Side-chain swaps in an antibody against a dinitrogenase iron-molybdenum cofactor biosynthesis domain-containing protein

The target, from Methanobacteriaceae, has this sequence: MKIAVASSDQINTDHFGRARGFAIYQWNGDEVEFIEYMENNINPEEKHQWQEGLNILGDCEVIIASQAGMKAKYGIKKANLKLVEDEGTIEEVLERFIKHEKFMSKL

The starting antibody Fv, numbered sequentially along each chain: VH: DVQLQESGPGLVKPSQSLSLTCTVTGYSITDSERSNWIRQFPGNKLEWMGYIYNGRIKVYNPSLKSRISITRDTSKNQFFLQLNSVTTEDTATYYCAITDDDYDYWGQGTLVTVSA VL: DIVLTQSPTIMSVSPGEKVTLTCSASSSVSGSNLYWYQQKPGSSPKVWIYSTSNLASGVPARFSGSGSGTSYSLTISSMEAEDAASYFCLQRTPFGFTFGGGTKLELK

A model of the two together, with the target as the first chain:
Amino acid sequence: MKIAVASSDQINTDHFGRARGFAIYQWNGDEVEFIEYMENNINPEEKHQWQEGLNILGDCEVIIASQAGMKAKYGIKKANLKLVEDEGTIEEVLERFIKHEKFMSKL
Amino acid sequence: DVQLQESGPGLVKPSQSLSLTCTVTGYSITDSERSNWIRQFPGNKLEWMGYIYNGRIKVYNPSLKSRISITRDTSKNQFFLQLNSVTTEDTATYYCAITDDDYDYWGQGTLVTVSA
Amino acid sequence: DIVLTQSPTIMSVSPGEKVTLTCSASSSVSGSNLYWYQQKPGSSPKVWIYSTSNLASGVPARFSGSGSGTSYSLTISSMEAEDAASYFCLQRTPFGFTFGGGTKLELK
Repeated sequence: MKIAVASSDQINTDHFGRARGFAIYQWNGDEVEFIEYMENNINPEEKHQWQEGLNILGDCEVIIASQAGMKAKYGIKKANLKLVEDEGTIEEVLERFIKHEKFMSKL
Repeated sequence: DVQLQESGPGLVKPSQSLSLTCTVTGYSITDSERSNWIRQFPGNKLEWMGYIYNGRIKVYNPSLKSRISITRDTSKNQFFLQLNSVTTEDTATYYCAITDDDYDYWGQGTLVTVSA
Repeated sequence: DIVLTQSPTIMSVSPGEKVTLTCSASSSVSGSNLYWYQQKPGSSPKVWIYSTSNLASGVPARFSGSGSGTSYSLTISSMEAEDAASYFCLQRTPFGFTFGGGTKLELK
């Protein structure tokens, strides 16, 4: 399972539609390993560029962002991706995601 | 009083694996900090090798990604480096370090020589 | 990947002189990610300046850091003998650390 974390400053989560890029992690059910930071190829003259972010996340299953707009949330759901809205450092939000997923796997 | 101490073989043959241990006292490695391995080559160039965060988030230098593993044992308050398929270019002083925003804890370093 | 360039590799400075060490990045670096380490012979590196301009605990007030984007510097207002060391700039992110090549600062 691949997890994408929206981030512009490469420290904190950011808004999905405005993020300069995504930190990509591989999840194995227990641990995550950093894969790459993918820059979001946004055209500065265009609006509503959340679709471009979604296109580059083709094999990801989970997106973590500080927030997402309503149209982006629908687009994420239609692509069969899970959105987790969380705010903090990339490491803090990943830690919370891991704890939650491990807890849910025991139910 | 926080102390880190590297231990392991000082001499490794080419194509073998390098294994090092960092023993930590005065600080719990279960806290929310990065446990790193960093090496310094002859000529003083520094290279960050990777870290483990809370035992579950692993980040590796892309140049080492195919042959590095960092793990920990919280019951012994230790974390470990394994570097596979070493060459003479892996000869360096190896440091373990726990890094925070404004302060680091470093070991004193251990020289590992890769030679036939 | 980002490359951090520090020149010159060695700098010799008389006591009392102002010192400016430079760090050039191949692409823009967030100031919160830009660090300076000091290393003396026989010792491990230490955090000297964090997030561009903040002095680590115990660092003398004669040190300062500045910069943005692709250009950063460490300044010593008046060189003292104890300041002779190697200084490394680095980028620290959740994705890893990238070190500059370092500048060895020598007295005289």

Every structure and outcome here comes from computational prediction of the interface, not from measurement.

Does heavy N54R sacrifice predicted binding strength? No, strength is about preserved. In CDR-H2, the asparagine rests against E95 on a target helix, and the arginine keeps that contact while adding a salt bridge. An exposed ion pair may gain little over contact with water. The starting design remains the incumbent.

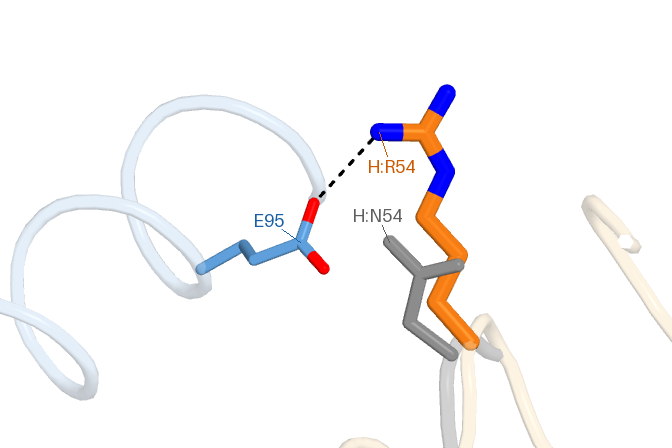
Heavy N54R beside target E95, with the old side chain gray, the new one orange and target residues blue. Each close-up shows one of several predicted models, with close polar atoms joined by dashes; only those that persist from model to model count as bonds in the text.

For predicted binding, is the variant with heavy Y51R and heavy I57E an upgrade or a downgrade? A large downgrade, and it is dropped. In the incumbent's CDR-H2, Y51 hydrogen-bonds to target E91, while I57 lies against target V32, E91 and L94. The variant has no reliable modelled placement. A glutamate among greasy side chains and next to another acid is a plausible cause, but the two swaps cannot be separated.

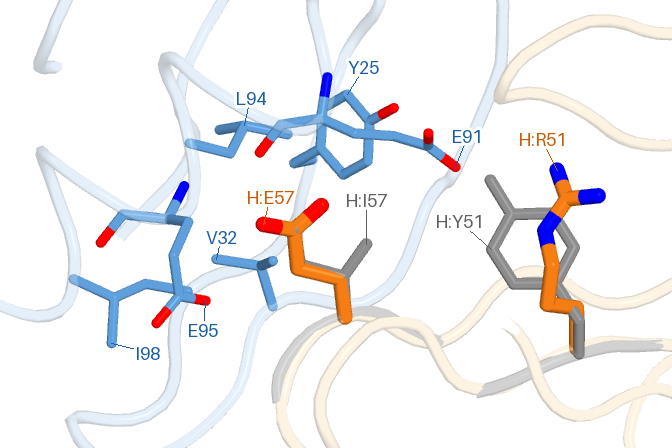
Heavy Y51R and I57E with target Y25, V32, E91, L94, E95 and I98.

Would the light F95L variant be a stronger or a weaker candidate for binding the target? Stronger, the prediction suggests. The CDR-L3 phenylalanine touches target Q10, A23, F34, Y37 and I90, and leucine keeps all of these except I90. Since no contact is gained, the smaller branched side chain may simply fit this largely hydrophobic patch more comfortably. This variant becomes the incumbent.

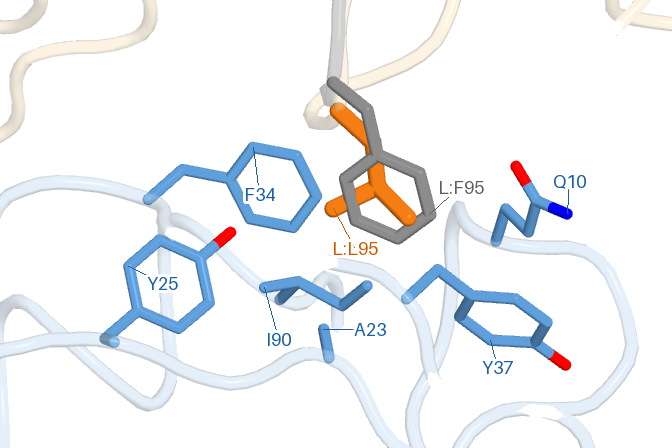
Light F95L with target Q10, A23, Y25, F34, Y37 and I90.

True or false: heavy Y60S with light N33Y would boost predicted affinity. False; affinity stays about level. Heavy position 60 loses its contact with target E33. In CDR-L1, the tyrosine still touches target I11 but gives up the asparagine's hydrogen bond to the backbone of target D9. Light T93 also reaches target I11, while light L95 leaves target A23. The changes seem minor or offsetting, and neither swap is kept.

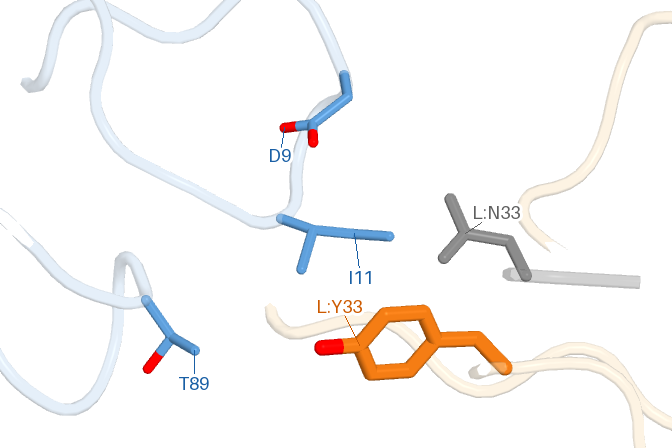
Light N33Y with target D9, I11 and T89.

Do heavy V59I and light L95S together leave predicted affinity intact? No, affinity drops sharply, and the incumbent stands. Heavy V59 and light L95 both lean on target F34, and with the swaps the complex can no longer be modelled with confidence. A small polar serine is probably a poor partner for aromatic rings, though the bulkier isoleucine could also contribute.

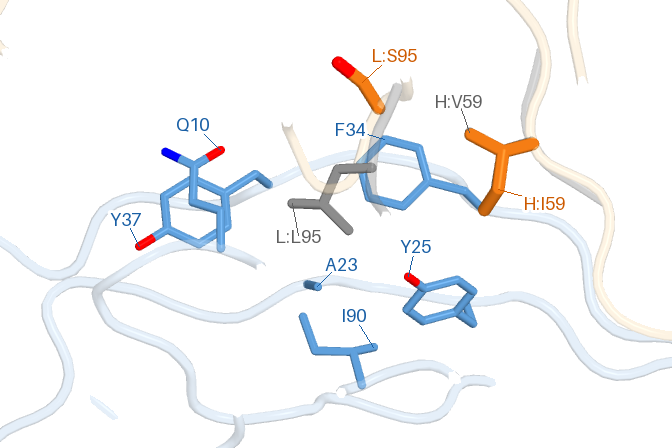
Heavy V59I and light L95S with target Q10, A23, Y25, F34, Y37 and I90.

Does light L95A sacrifice predicted binding strength? Yes, a great deal of it. Leucine spans target Q10, A23, F34 and Y37, whereas alanine reaches only F34. Being nonpolar is apparently not enough here: the side chain also needs the bulk to fill the space. Leucine stays.

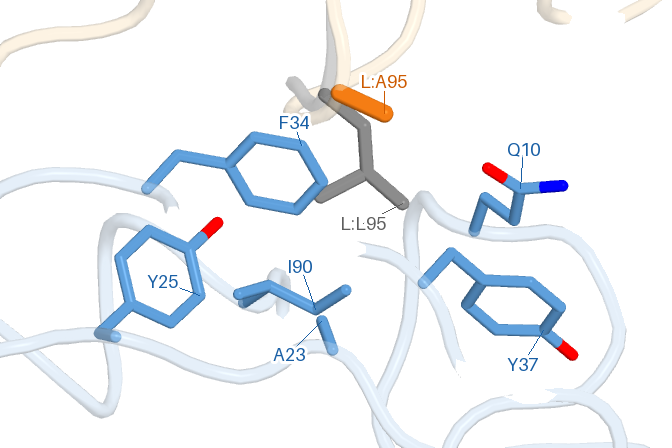
Light L95A with target Q10, A23, Y25, F34, Y37 and I90.

Is heavy R34L an upgrade or a downgrade for predicted binding? A steep downgrade. This CDR-H1 arginine forms a salt bridge with target E91, and the leucine variant has no dependable docked position. Target E91 is surrounded by binder side chains, so it probably needs a positive partner to make up for the water it loses. Arginine is retained.

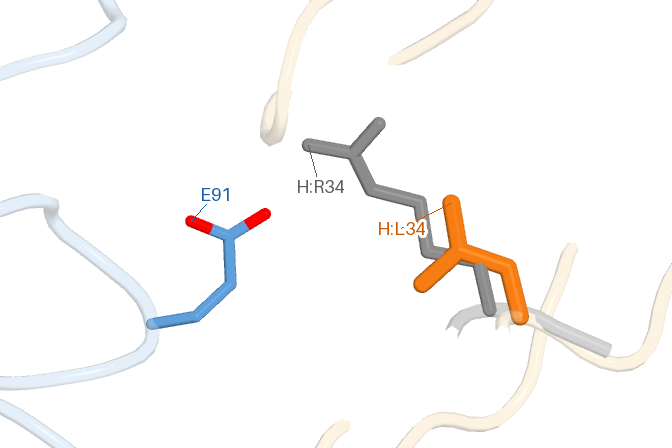
Heavy R34L beside target E91.

Would light N33Y on its own make a stronger or a weaker candidate? Neither; its predicted binding seems equivalent. The hydrogen bond to target D9 goes again, and light T93 joins the tyrosine against target I11. At target E95, heavy N54 loses its hydrogen bond and close contact, while heavy R56 gains a salt bridge. The incumbent holds. Since the outcome is similar with or without heavy Y60S, heavy Y60 appears to contribute little.

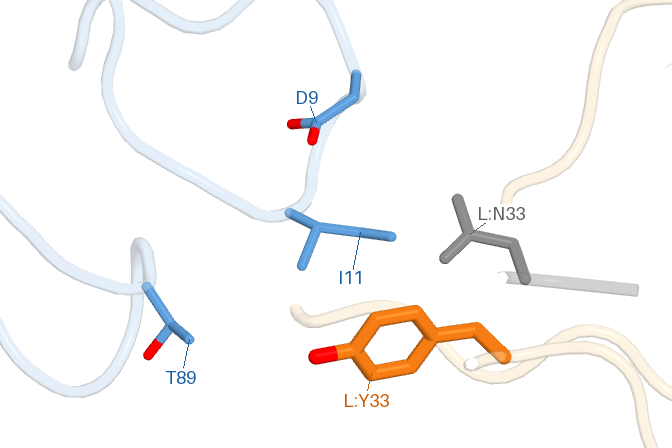
Light N33Y with target D9, I11 and T89.

True or false: light L95M would boost predicted affinity. False; affinity falls a long way, and the swap is discarded. Methionine touches target Q10, A23, F34 and Y37, just as leucine does. Heavy N54 loses its hydrogen bond to target E95, but the previous variant lost that without harm, so the contacts do not explain the drop. Perhaps a flexible, unbranched chain fits less snugly.

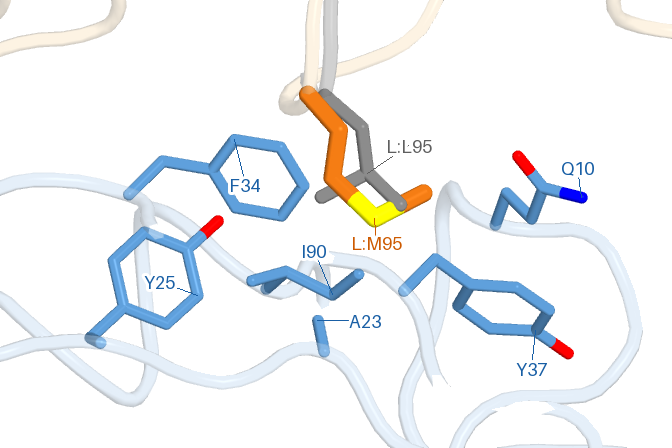
Light L95M with target Q10, A23, Y25, F34, Y37 and I90.

Do heavy N54R and heavy R56Y together leave predicted affinity intact? No, affinity actually increases, and both swaps enter the incumbent. Heavy R54 replaces a hydrogen bond to target E95 with a salt bridge. Heavy R56 touched target I98 but sat near the like charge of target K102. Tyrosine removes that pairing, lies along target E95, I98 and K99, and keeps the backbone hydrogen bond to target V32. Heavy N54R alone was neutral in the starting design, which hints at the tyrosine or the combination, but heavy R56Y is not tested alone.

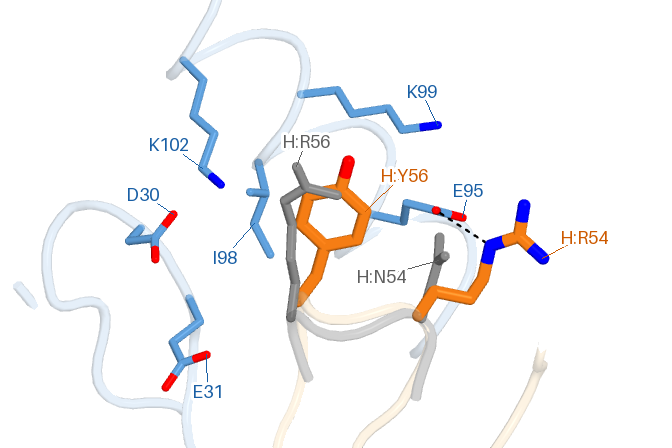
Heavy N54R and R56Y with target D30, E31, E95, I98, K99 and K102.

Does light N33Y sacrifice predicted binding strength in this new incumbent? No, strength is roughly preserved. Here the asparagine's only contact is with target I11, and tyrosine makes the same one. This loop contact seems to tolerate either side chain, and asparagine stays.

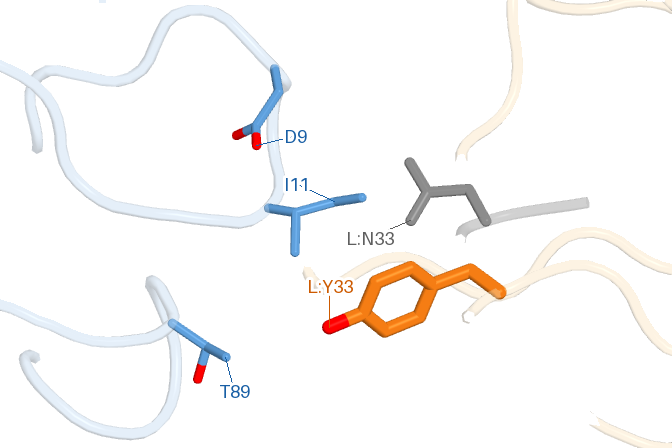
Light N33Y with target D9, I11 and T89.

For predicted binding, is heavy Y53S an upgrade or a downgrade? A severe downgrade. The CDR-H2 tyrosine lies across target E91 and E95, which serine only grazes. Heavy Y56 also loses its contacts with target E95, I98 and K99, although heavy I57 gains one with target Y25. The ring at heavy 53 probably both covers the helix and holds its own loop in place, and it is retained.

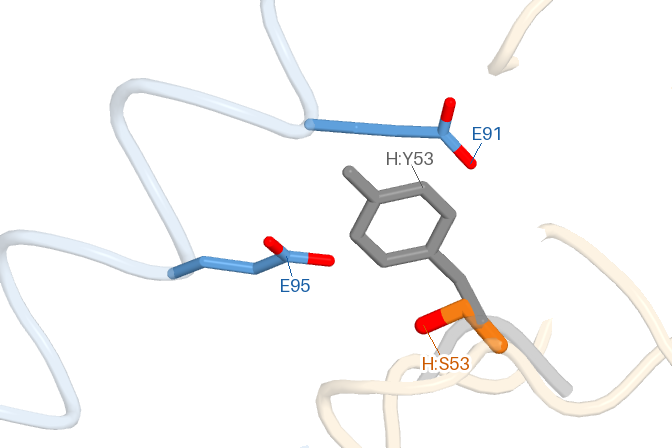
Heavy Y53S with target E91 and E95.

Would the heavy E33K variant be a stronger or a weaker candidate? Stronger, as modelled, and it becomes the incumbent. Neither glutamate nor lysine at this CDR-H1 position makes lasting contact with the target, so contacts do not account for the gain. The binding site is rich in glutamates, and the charge reversal may improve attraction at a distance.

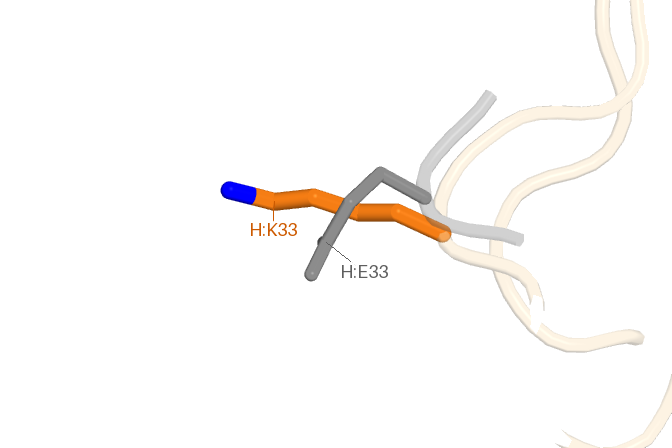
Heavy E33K, with no target residue close enough to be drawn.

True or false: heavy G55Q with heavy I57Y would boost predicted affinity. False; affinity goes down, and neither swap is kept. Glutamine, like glycine, only brushes target E31. Tyrosine keeps the isoleucine's contacts with target V32, E91 and L94 and hydrogen-bonds to target Y25, while heavy K58 loses touch with target E33. The ring may crowd the site, or the loop may need glycine's flexibility. Either way, an added hydrogen bond does not guarantee a gain.

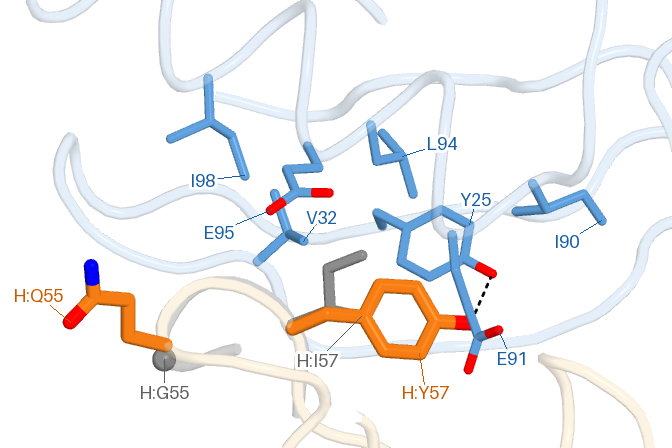
Heavy G55Q and I57Y with target Y25, V32, I90, E91, L94, E95 and I98.

Does heavy K58I leave predicted affinity intact? Yes, essentially intact. Isoleucine gives up the lysine's salt bridge with target E31 and its contact with target E33. It still touches target E31 and keeps the backbone hydrogen bonds to target V32 and F34. This pairing with the target's strand seems to matter more than the charge. With nothing gained, lysine stays.

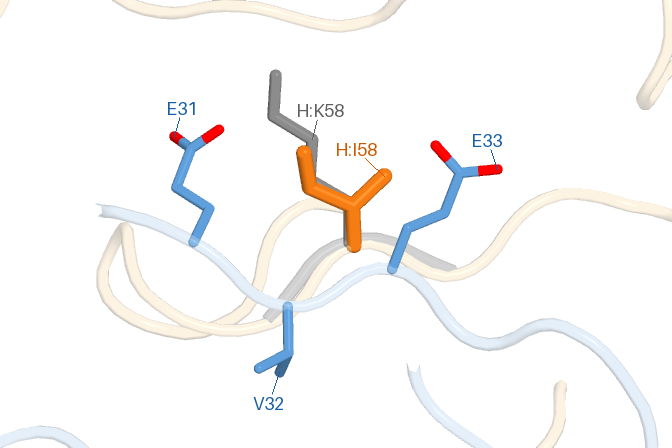
Heavy K58I with target E31, V32 and E33.

Does light P94V sacrifice predicted binding strength? Yes, strength is lost, and the incumbent stands. Valine keeps the proline's contacts with target I11, I90 and E91 and adds a backbone hydrogen bond to target Q10. Heavy R54 lies closer against target E95 but also nears the like charge of target K99. That repulsion, or the loss of proline's rigidity in CDR-L3, may outweigh the new bond.

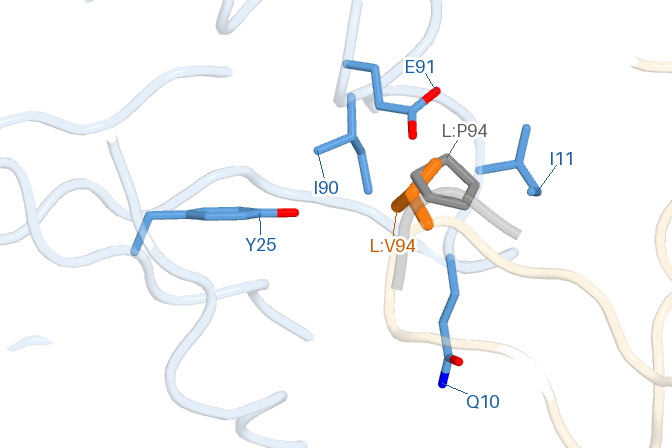
Light P94V with target Q10, I11, Y25, I90 and E91.

The best design overall carries heavy E33K, N54R and R56Y together with light F95L. It has a confidently modelled interface and is predicted to bind far better than the starting design.

Its sequence is: VH: DVQLQESGPGLVKPSQSLSLTCTVTGYSITDSKRSNWIRQFPGNKLEWMGYIYRGYIKVYNPSLKSRISITRDTSKNQFFLQLNSVTTEDTATYYCAITDDDYDYWGQGTLVTVSA VL: DIVLTQSPTIMSVSPGEKVTLTCSASSSVSGSNLYWYQQKPGSSPKVWIYSTSNLASGVPARFSGSGSGTSYSLTISSMEAEDAASYFCLQRTPLGFTFGGGTKLELK

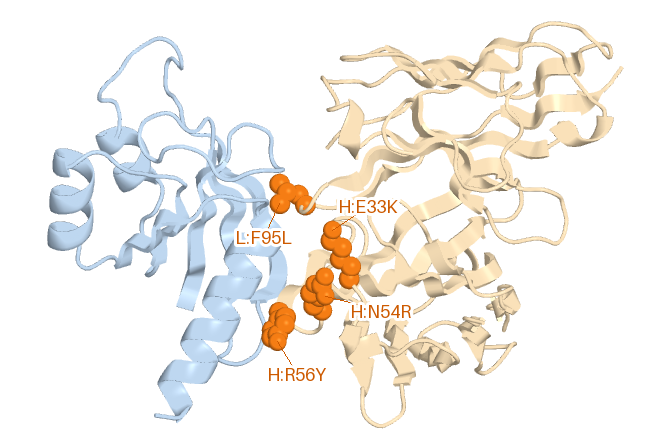
The whole final complex, with the target pale blue, the binder pale orange and the side chains that differ from the start as orange spheres.

On the target's helix, the predictions favor arginine at heavy 34 to pair with target E91 and a tyrosine ring at heavy 53 across target E91 and E95. Heavy R54 and Y56 are favored as a pair, meeting the acid of target E95 without placing a positive charge beside target K102. Lysine is preferred to glutamate at heavy 33, even without direct contact.

Against target Q10, F34 and Y37, the predictions favor leucine at light 95: phenylalanine does less well, and alanine and methionine do far worse. Proline is preferred to valine next door at light 94. Heavy Y51, G55, I57 and V59 are safest left alone, though they were changed only in paired swaps.

Along the target's strand at V32 and F34, backbone pairing through heavy 56 and 58 persists with different side chains. Heavy 58, light 33 and probably heavy 60 leave room for variation. The changes to avoid are those that strip target E91 of its positive partner, shrink the side chains at heavy 53 or light 95, or give up a good fit for an extra hydrogen bond.